# An antibody Fv against a LysR-type helix-turn-helix protein

The surface covered by this Fv combines a loop at the start of the target chain with hydrophobic side chains from several helices, bordered by acidic residues. The target is an HTH LysR-type domain-containing protein from an unclassified Aureimonas, and the sequence may represent just one domain. Every structure and outcome here is a model's prediction, with no laboratory measurement behind it.

Target sequence: MTIELRHLRCALAAADHGSFRRAAGALGVRPSSVSRRIRDLEAMLDVKIFVRSSGGVQVTASGQGFRGGPGKPDQCLEWIAC

Starting Fv: VH: EVQLLESGPELVRLGASVKVSCKASGYTFTSVYDYWVKQSHGKSLEWIGYILTEVGFTSYNQKFKGKATLTVDKSSSTAFMHLNSLTSEDSAVYYCARPAYDYETGIIHDYWGQGTSVTVSS VL: DIVMTQAAPSVPVTPGESVSISCRSSKSLVDSNGYNGLYWFLQRPGQSPQLLIYRASNRASGVPDRFSGSGSGTAFTLRISKVEAEDVGVYYCMQHLQLRTTFGGGTKLDVK

Binder residues carry H: for the heavy chain or L: for the light chain, and target residues have no prefix. Numbering runs sequentially along each chain and follows no antibody scheme.

At the outset, H:V32 rests on I3, E4 and L5, while H:Y50, H:L52, H:V55 and H:F57 in CDR-H2 cover a hydrophobic patch of L12, L45, V47 and F66. In CDR-L1, L:D31 hydrogen-bonds to the backbone of M1 and L:N33 lies against that residue. In CDR-L3, L:Q98 meets D46, and L:L99 touches I3 while making a backbone-to-backbone hydrogen bond with M44. Each design is built on the best one so far, called the template.

## 1. Positions H:52, H:55 and L:31

This design combines L to F at position H:52, V to D at H:55 and D to F at L:31, which probably leaves the binder holding the target far less tightly. No reliable pose emerges, so there are no new contacts to read. In the template, H:L52 sits against L45 and F66, H:V55 against L12, and L:D31 bonds to the M1 backbone. Crowding, a charge beside leucine and a lost hydrogen bond are all plausible costs, but they cannot be separated. The template stays.

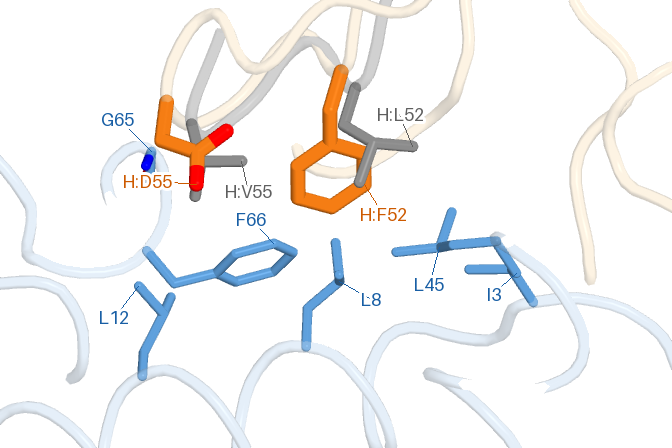
L to F at H:52 and V to D at H:55, overlaid on the template pose near L12, L45 and F66, with old side chains gray, new ones orange and target residues blue. These views use one predicted model apiece and draw its polar contacts as dashes; the text follows the consensus of the predictions, so the two can differ.

## 2. Position L:39

Our calculations indicate that Y to E at position L:39 is roughly neutral toward complex formation. This CDR-L1 tyrosine only grazes T2, and the glutamate finds no lasting partner. Elsewhere H:E54 settles against L5. The ring seems to contribute little, and the template is unchanged.

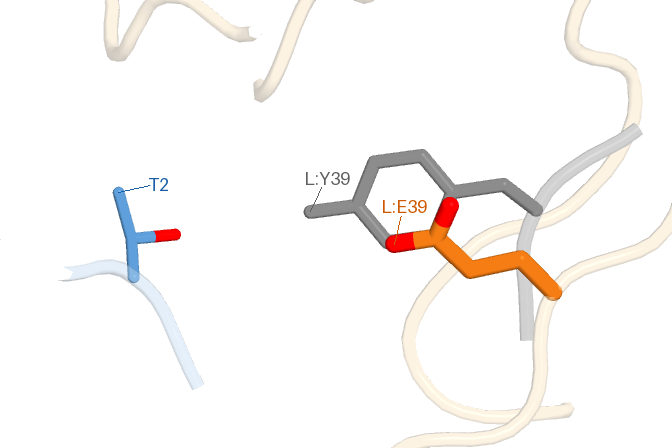
Y to E at L:39, shown with target T2.

## 3. Position H:103

With Y to M at position H:103, the binder is predicted to grip the target about as tightly as before. The tyrosine, in CDR-H3, brushes E4 and L5, whereas methionine holds no consistent contact and the pose shifts. Exchanging one uncharged side chain for another apparently matters little here, and methionine is not adopted.

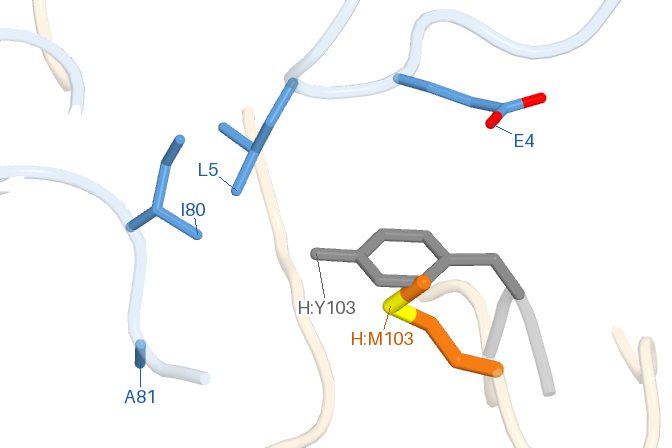
Y to M at H:103, with target E4, L5, I80 and A81.

## 4. Position L:36

By the model's reckoning, N to L at position L:36 gives about as good a binder as the template. The pose moves, but neither side chain at this CDR-L1 position engages the target steadily. The added hydrophobic surface seems to have nothing to cover, so asparagine remains.

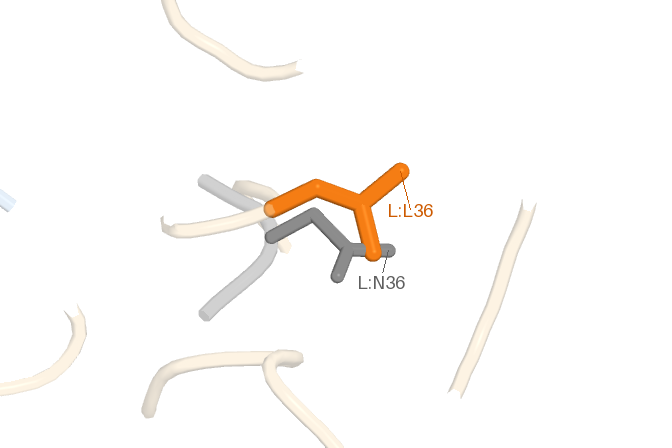
N to L at L:36, with no target residue near enough to draw.

## 5. Position L:39

Y to F at position L:39 probably leaves binding about as tight as it was. Removing the hydroxyl ends the glancing contact with T2, while H:Y103 picks up a hydrogen bond to E4. Since glutamate and phenylalanine both serve as well as tyrosine, the interface appears to depend little on this side chain. We keep the template.

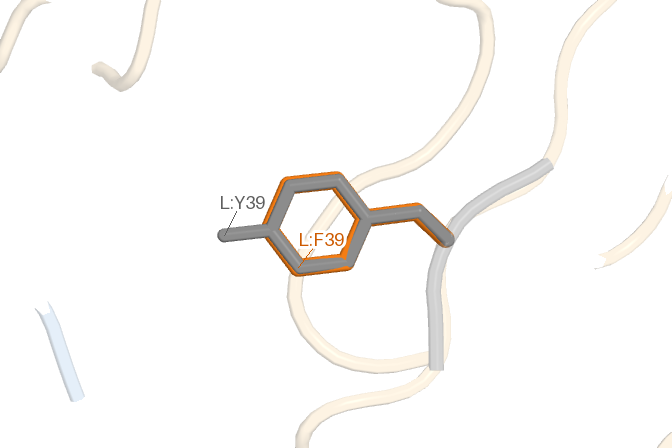
Y to F at L:39, where the target lies too far away to appear.

## 6. Position L:98

The calculations indicate that Q to I at position L:98 favors complex formation. Both side chains lie against D46, so the contacts alone do not explain the gain. One possibility is that a β-branched residue steadies CDR-L3 next to the backbone hydrogen bond between L:L99 and M44. This design becomes the template.

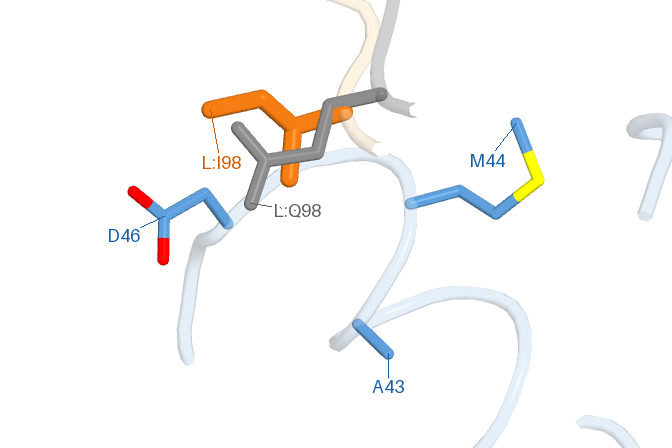
Q to I at L:98, beside target A43, M44 and D46.

## 7. Position L:31

The form with D to W at position L:31 is predicted to grip the target far less tightly. Aspartate bonds to the M1 backbone, while tryptophan turns to a helix, lying against D40 and A43 and hydrogen-bonding to D40. L:Y35 takes over at M1 with packing and a backbone hydrogen bond, and H:Y101 meets E4, but L:I98 loses D46.

New contacts evidently need not make a better interface. I infer that the small, polar aspartate suits this edge and that a large ring disturbs the seating of the light chain, which would also fit the phenylalanine in design 1. Aspartate stays.

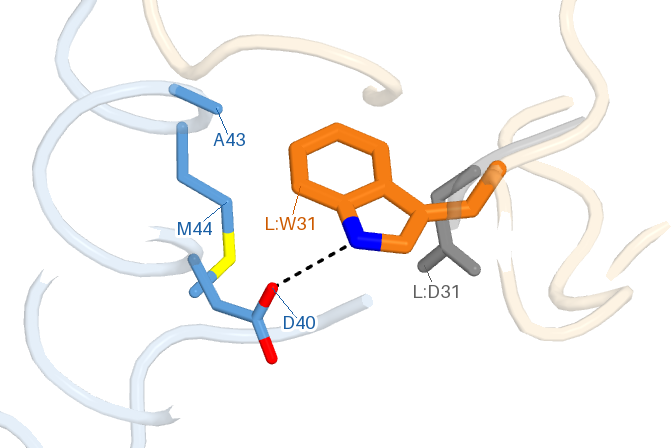
D to W at L:31, with target D40, A43 and M44.

## 8. Position L:32

In the model's view, S to N at position L:32 makes a binder on a par with the template. Serine just reaches D40, and asparagine has no persistent contact. So marginal a touch seems dispensable, and the substitution is not carried forward.

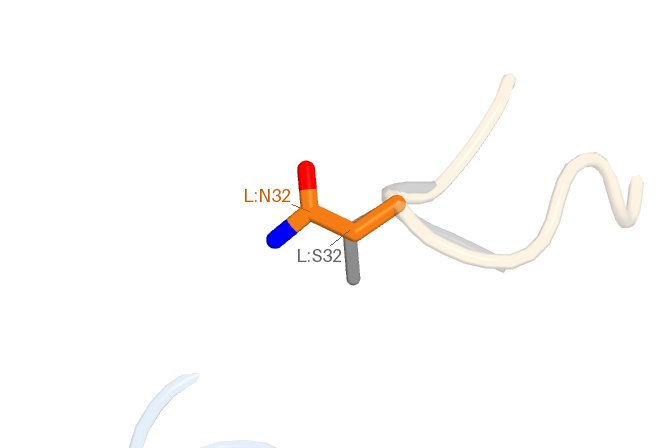
S to N at L:32, with no target residue within drawing range.

## 9. Positions H:52, H:54 and H:57

Together, L to I at position H:52, E to F at H:54 and F to S at H:57 probably leave the binder attached much less tightly. The model cannot place the complex with confidence. The original residues meet L45, L5 and F66, respectively. Serine cannot replace an aromatic ring against F66, and phenylalanine at H:54 may be too bulky, but this design alone assigns no blame. The template stands.

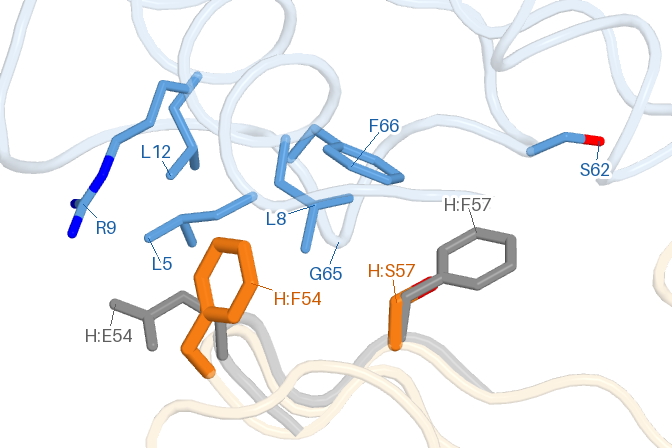
E to F at H:54 and F to S at H:57, overlaid on the template pose with target L5, L8, L12 and F66.

## 10. Position H:52

Taken alone, L to I at position H:52 is calculated to be about neutral toward complex formation. Isoleucine keeps the contact with L45 and adds L8, so either aliphatic shape seems to fit. The loss in design 9 therefore more likely involves H:54, H:57 or the combination. Leucine is retained.

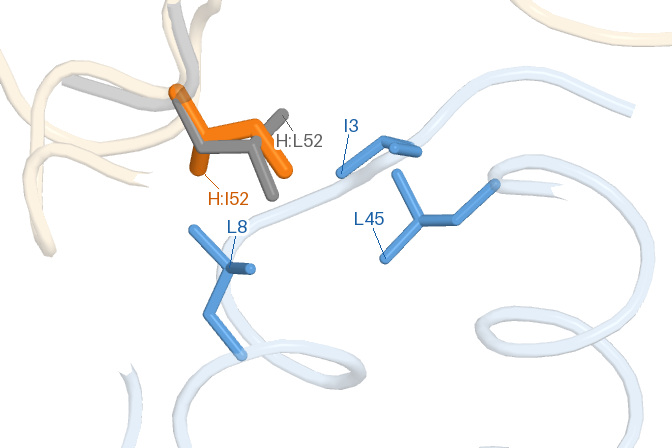
L to I at H:52, among target I3, L8 and L45.

## 11. Positions L:32, L:97 and L:98

The form carrying S to N at position L:32, L to Y at L:97 and I to L at L:98 is expected to grip the target less tightly. The contacts hardly account for this: the faint touch at L:32 moves from D40 to A43, L:97 still skims M44, and L:98 still meets D46. Asparagine at L:32 is neutral by itself, so suspicion falls on the two CDR-L3 substitutions, without singling out either. None of the three is kept.

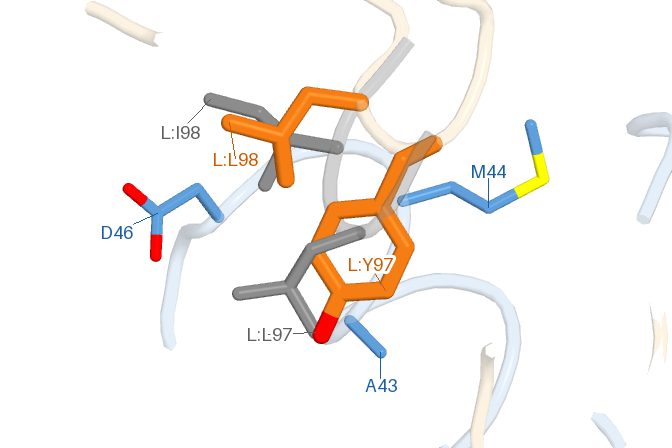
L to Y at L:97 and I to L at L:98, with target A43, M44 and D46.

## 12. Position H:103

By the model's reckoning, Y to R at position H:103 makes a stronger binder than the template. Where tyrosine merely grazes E4, arginine lies against it and forms a salt bridge. H:Y101 also comes onto E4, and L:Y35 onto M1. Methionine brings no gain at this position, which suggests that the positive charge matters and outweighs any repulsion from nearby R6. This design is the new template.

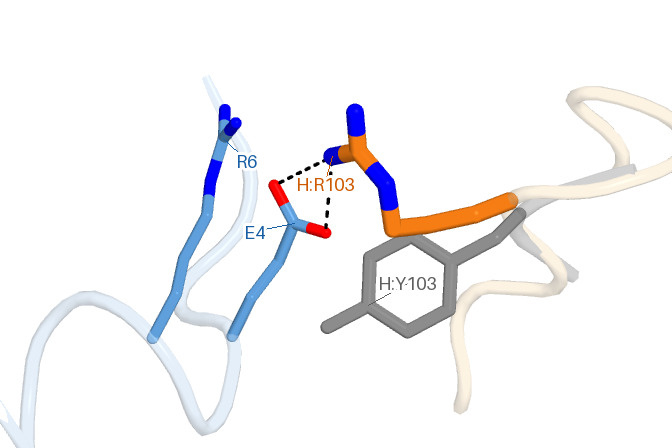
Y to R at H:103, with target E4 and R6.

## 13. Position H:29

F to S at position H:29 probably leaves the binder holding on just as tightly. Neither residue at this CDR-H1 position has a stable contact with the target. Such a phenylalanine often supports the loop from within, a role that an interface prediction may not weigh, and the template keeps it.

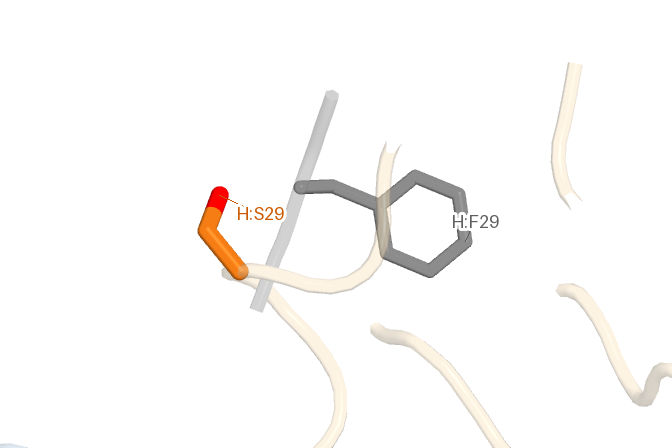
F to S at H:29, with no target residue close enough to show.

## 14. Positions H:29, H:54 and L:99

Our calculations find that F to S at position H:29, E to V at H:54 and L to M at L:99 are together about neutral toward complex formation. H:S29 remains off the target, and H:V54 trades the glutamate's contact with L5 for L8 and W79. L:M99 preserves the I3 contact and the M44 backbone bond while adding packing on M44 and L45. Meanwhile L:N33 lets go of M1. Gains and losses may cancel, or each may be small. The template is unchanged.

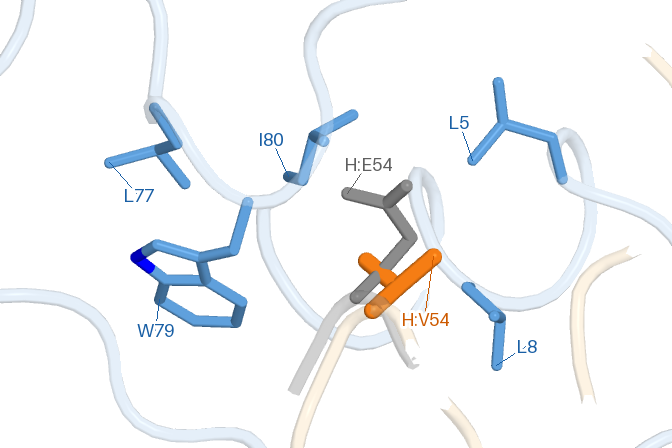
E to V at H:54, with target L5, L8 and W79.

## 15. Positions L:55, L:56 and L:99

The form with R to W at position L:55, A to V at L:56 and L to M at L:99 is predicted to grip the target more tightly. In CDR-L2, tryptophan exchanges the arginine's hydrogen bond to T2 for packing across M1 and T2, while L:56 stays clear of the target. L:M99 again spans I3, M44 and L45 and keeps its backbone bond. In addition, H:L52 reaches I3 and L:H96 hydrogen-bonds to T2.

Because the same methionine appears in the neutral design 14, a broad ring over the target's first residues is an attractive explanation, but no substitution here is isolated. All three are carried forward.

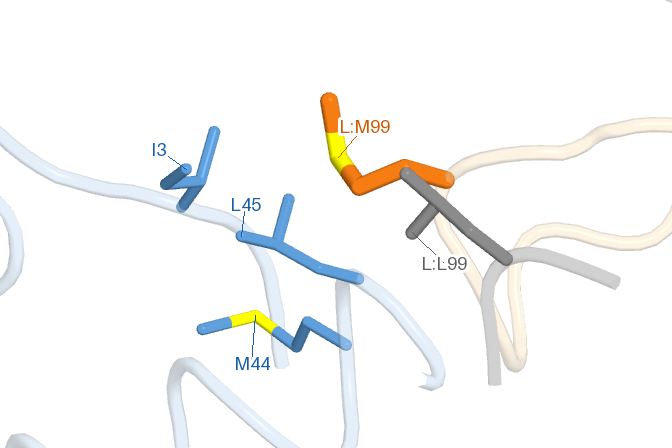
L to M at L:99, with target I3, M44 and L45.

## What the target asks of a binder

Design 15 is the best overall, with a confidently modelled interface and predicted binding far stronger than at the start. It carries Y to R at H:103, R to W at L:55, A to V at L:56, Q to I at L:98 and L to M at L:99.

Final Fv: VH: EVQLLESGPELVRLGASVKVSCKASGYTFTSVYDYWVKQSHGKSLEWIGYILTEVGFTSYNQKFKGKATLTVDKSSSTAFMHLNSLTSEDSAVYYCARPAYDRETGIIHDYWGQGTSVTVSS VL: DIVMTQAAPSVPVTPGESVSISCRSSKSLVDSNGYNGLYWFLQRPGQSPQLLIYWVSNRASGVPDRFSGSGSGTAFTLRISKVEAEDVGVYYCMQHLIMRTTFGGGTKLDVK

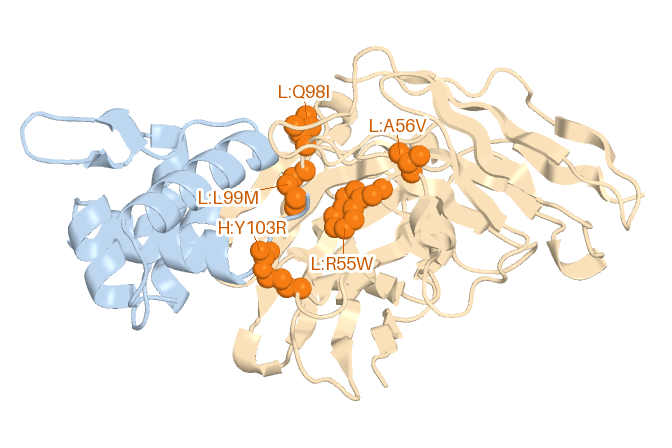
The final complex, with the target pale blue, the binder pale orange and the substituted side chains as orange spheres.

The predictions favor a binder that surrounds the target's first few residues. L:Y35 and L:W55 cover M1, L:D31 bonds to its backbone, L:H96 bonds to T2, and H:V32 and H:Y33 close over I3. E4 is best met by a positive side chain at H:103, even with R6 close by.

Over L12, L45 and F66, the favored design keeps a hydrophobic CDR-H2, with aromatics at H:50 and H:57, valine at H:55, and leucine at H:52, where isoleucine also fits. Along M44 to D46, it has isoleucine at L:98 and an aliphatic side chain at L:99, with the backbone hydrogen bond intact.

The predictions argue against a large aromatic at L:31 and, less specifically, against combinations that put polar residues and extra bulk into the CDR-H2 patch or alter L:97 and L:98 together. The substitutions tried singly at H:29, L:32, L:36 and L:39, which have little or no target contact, make little computed difference.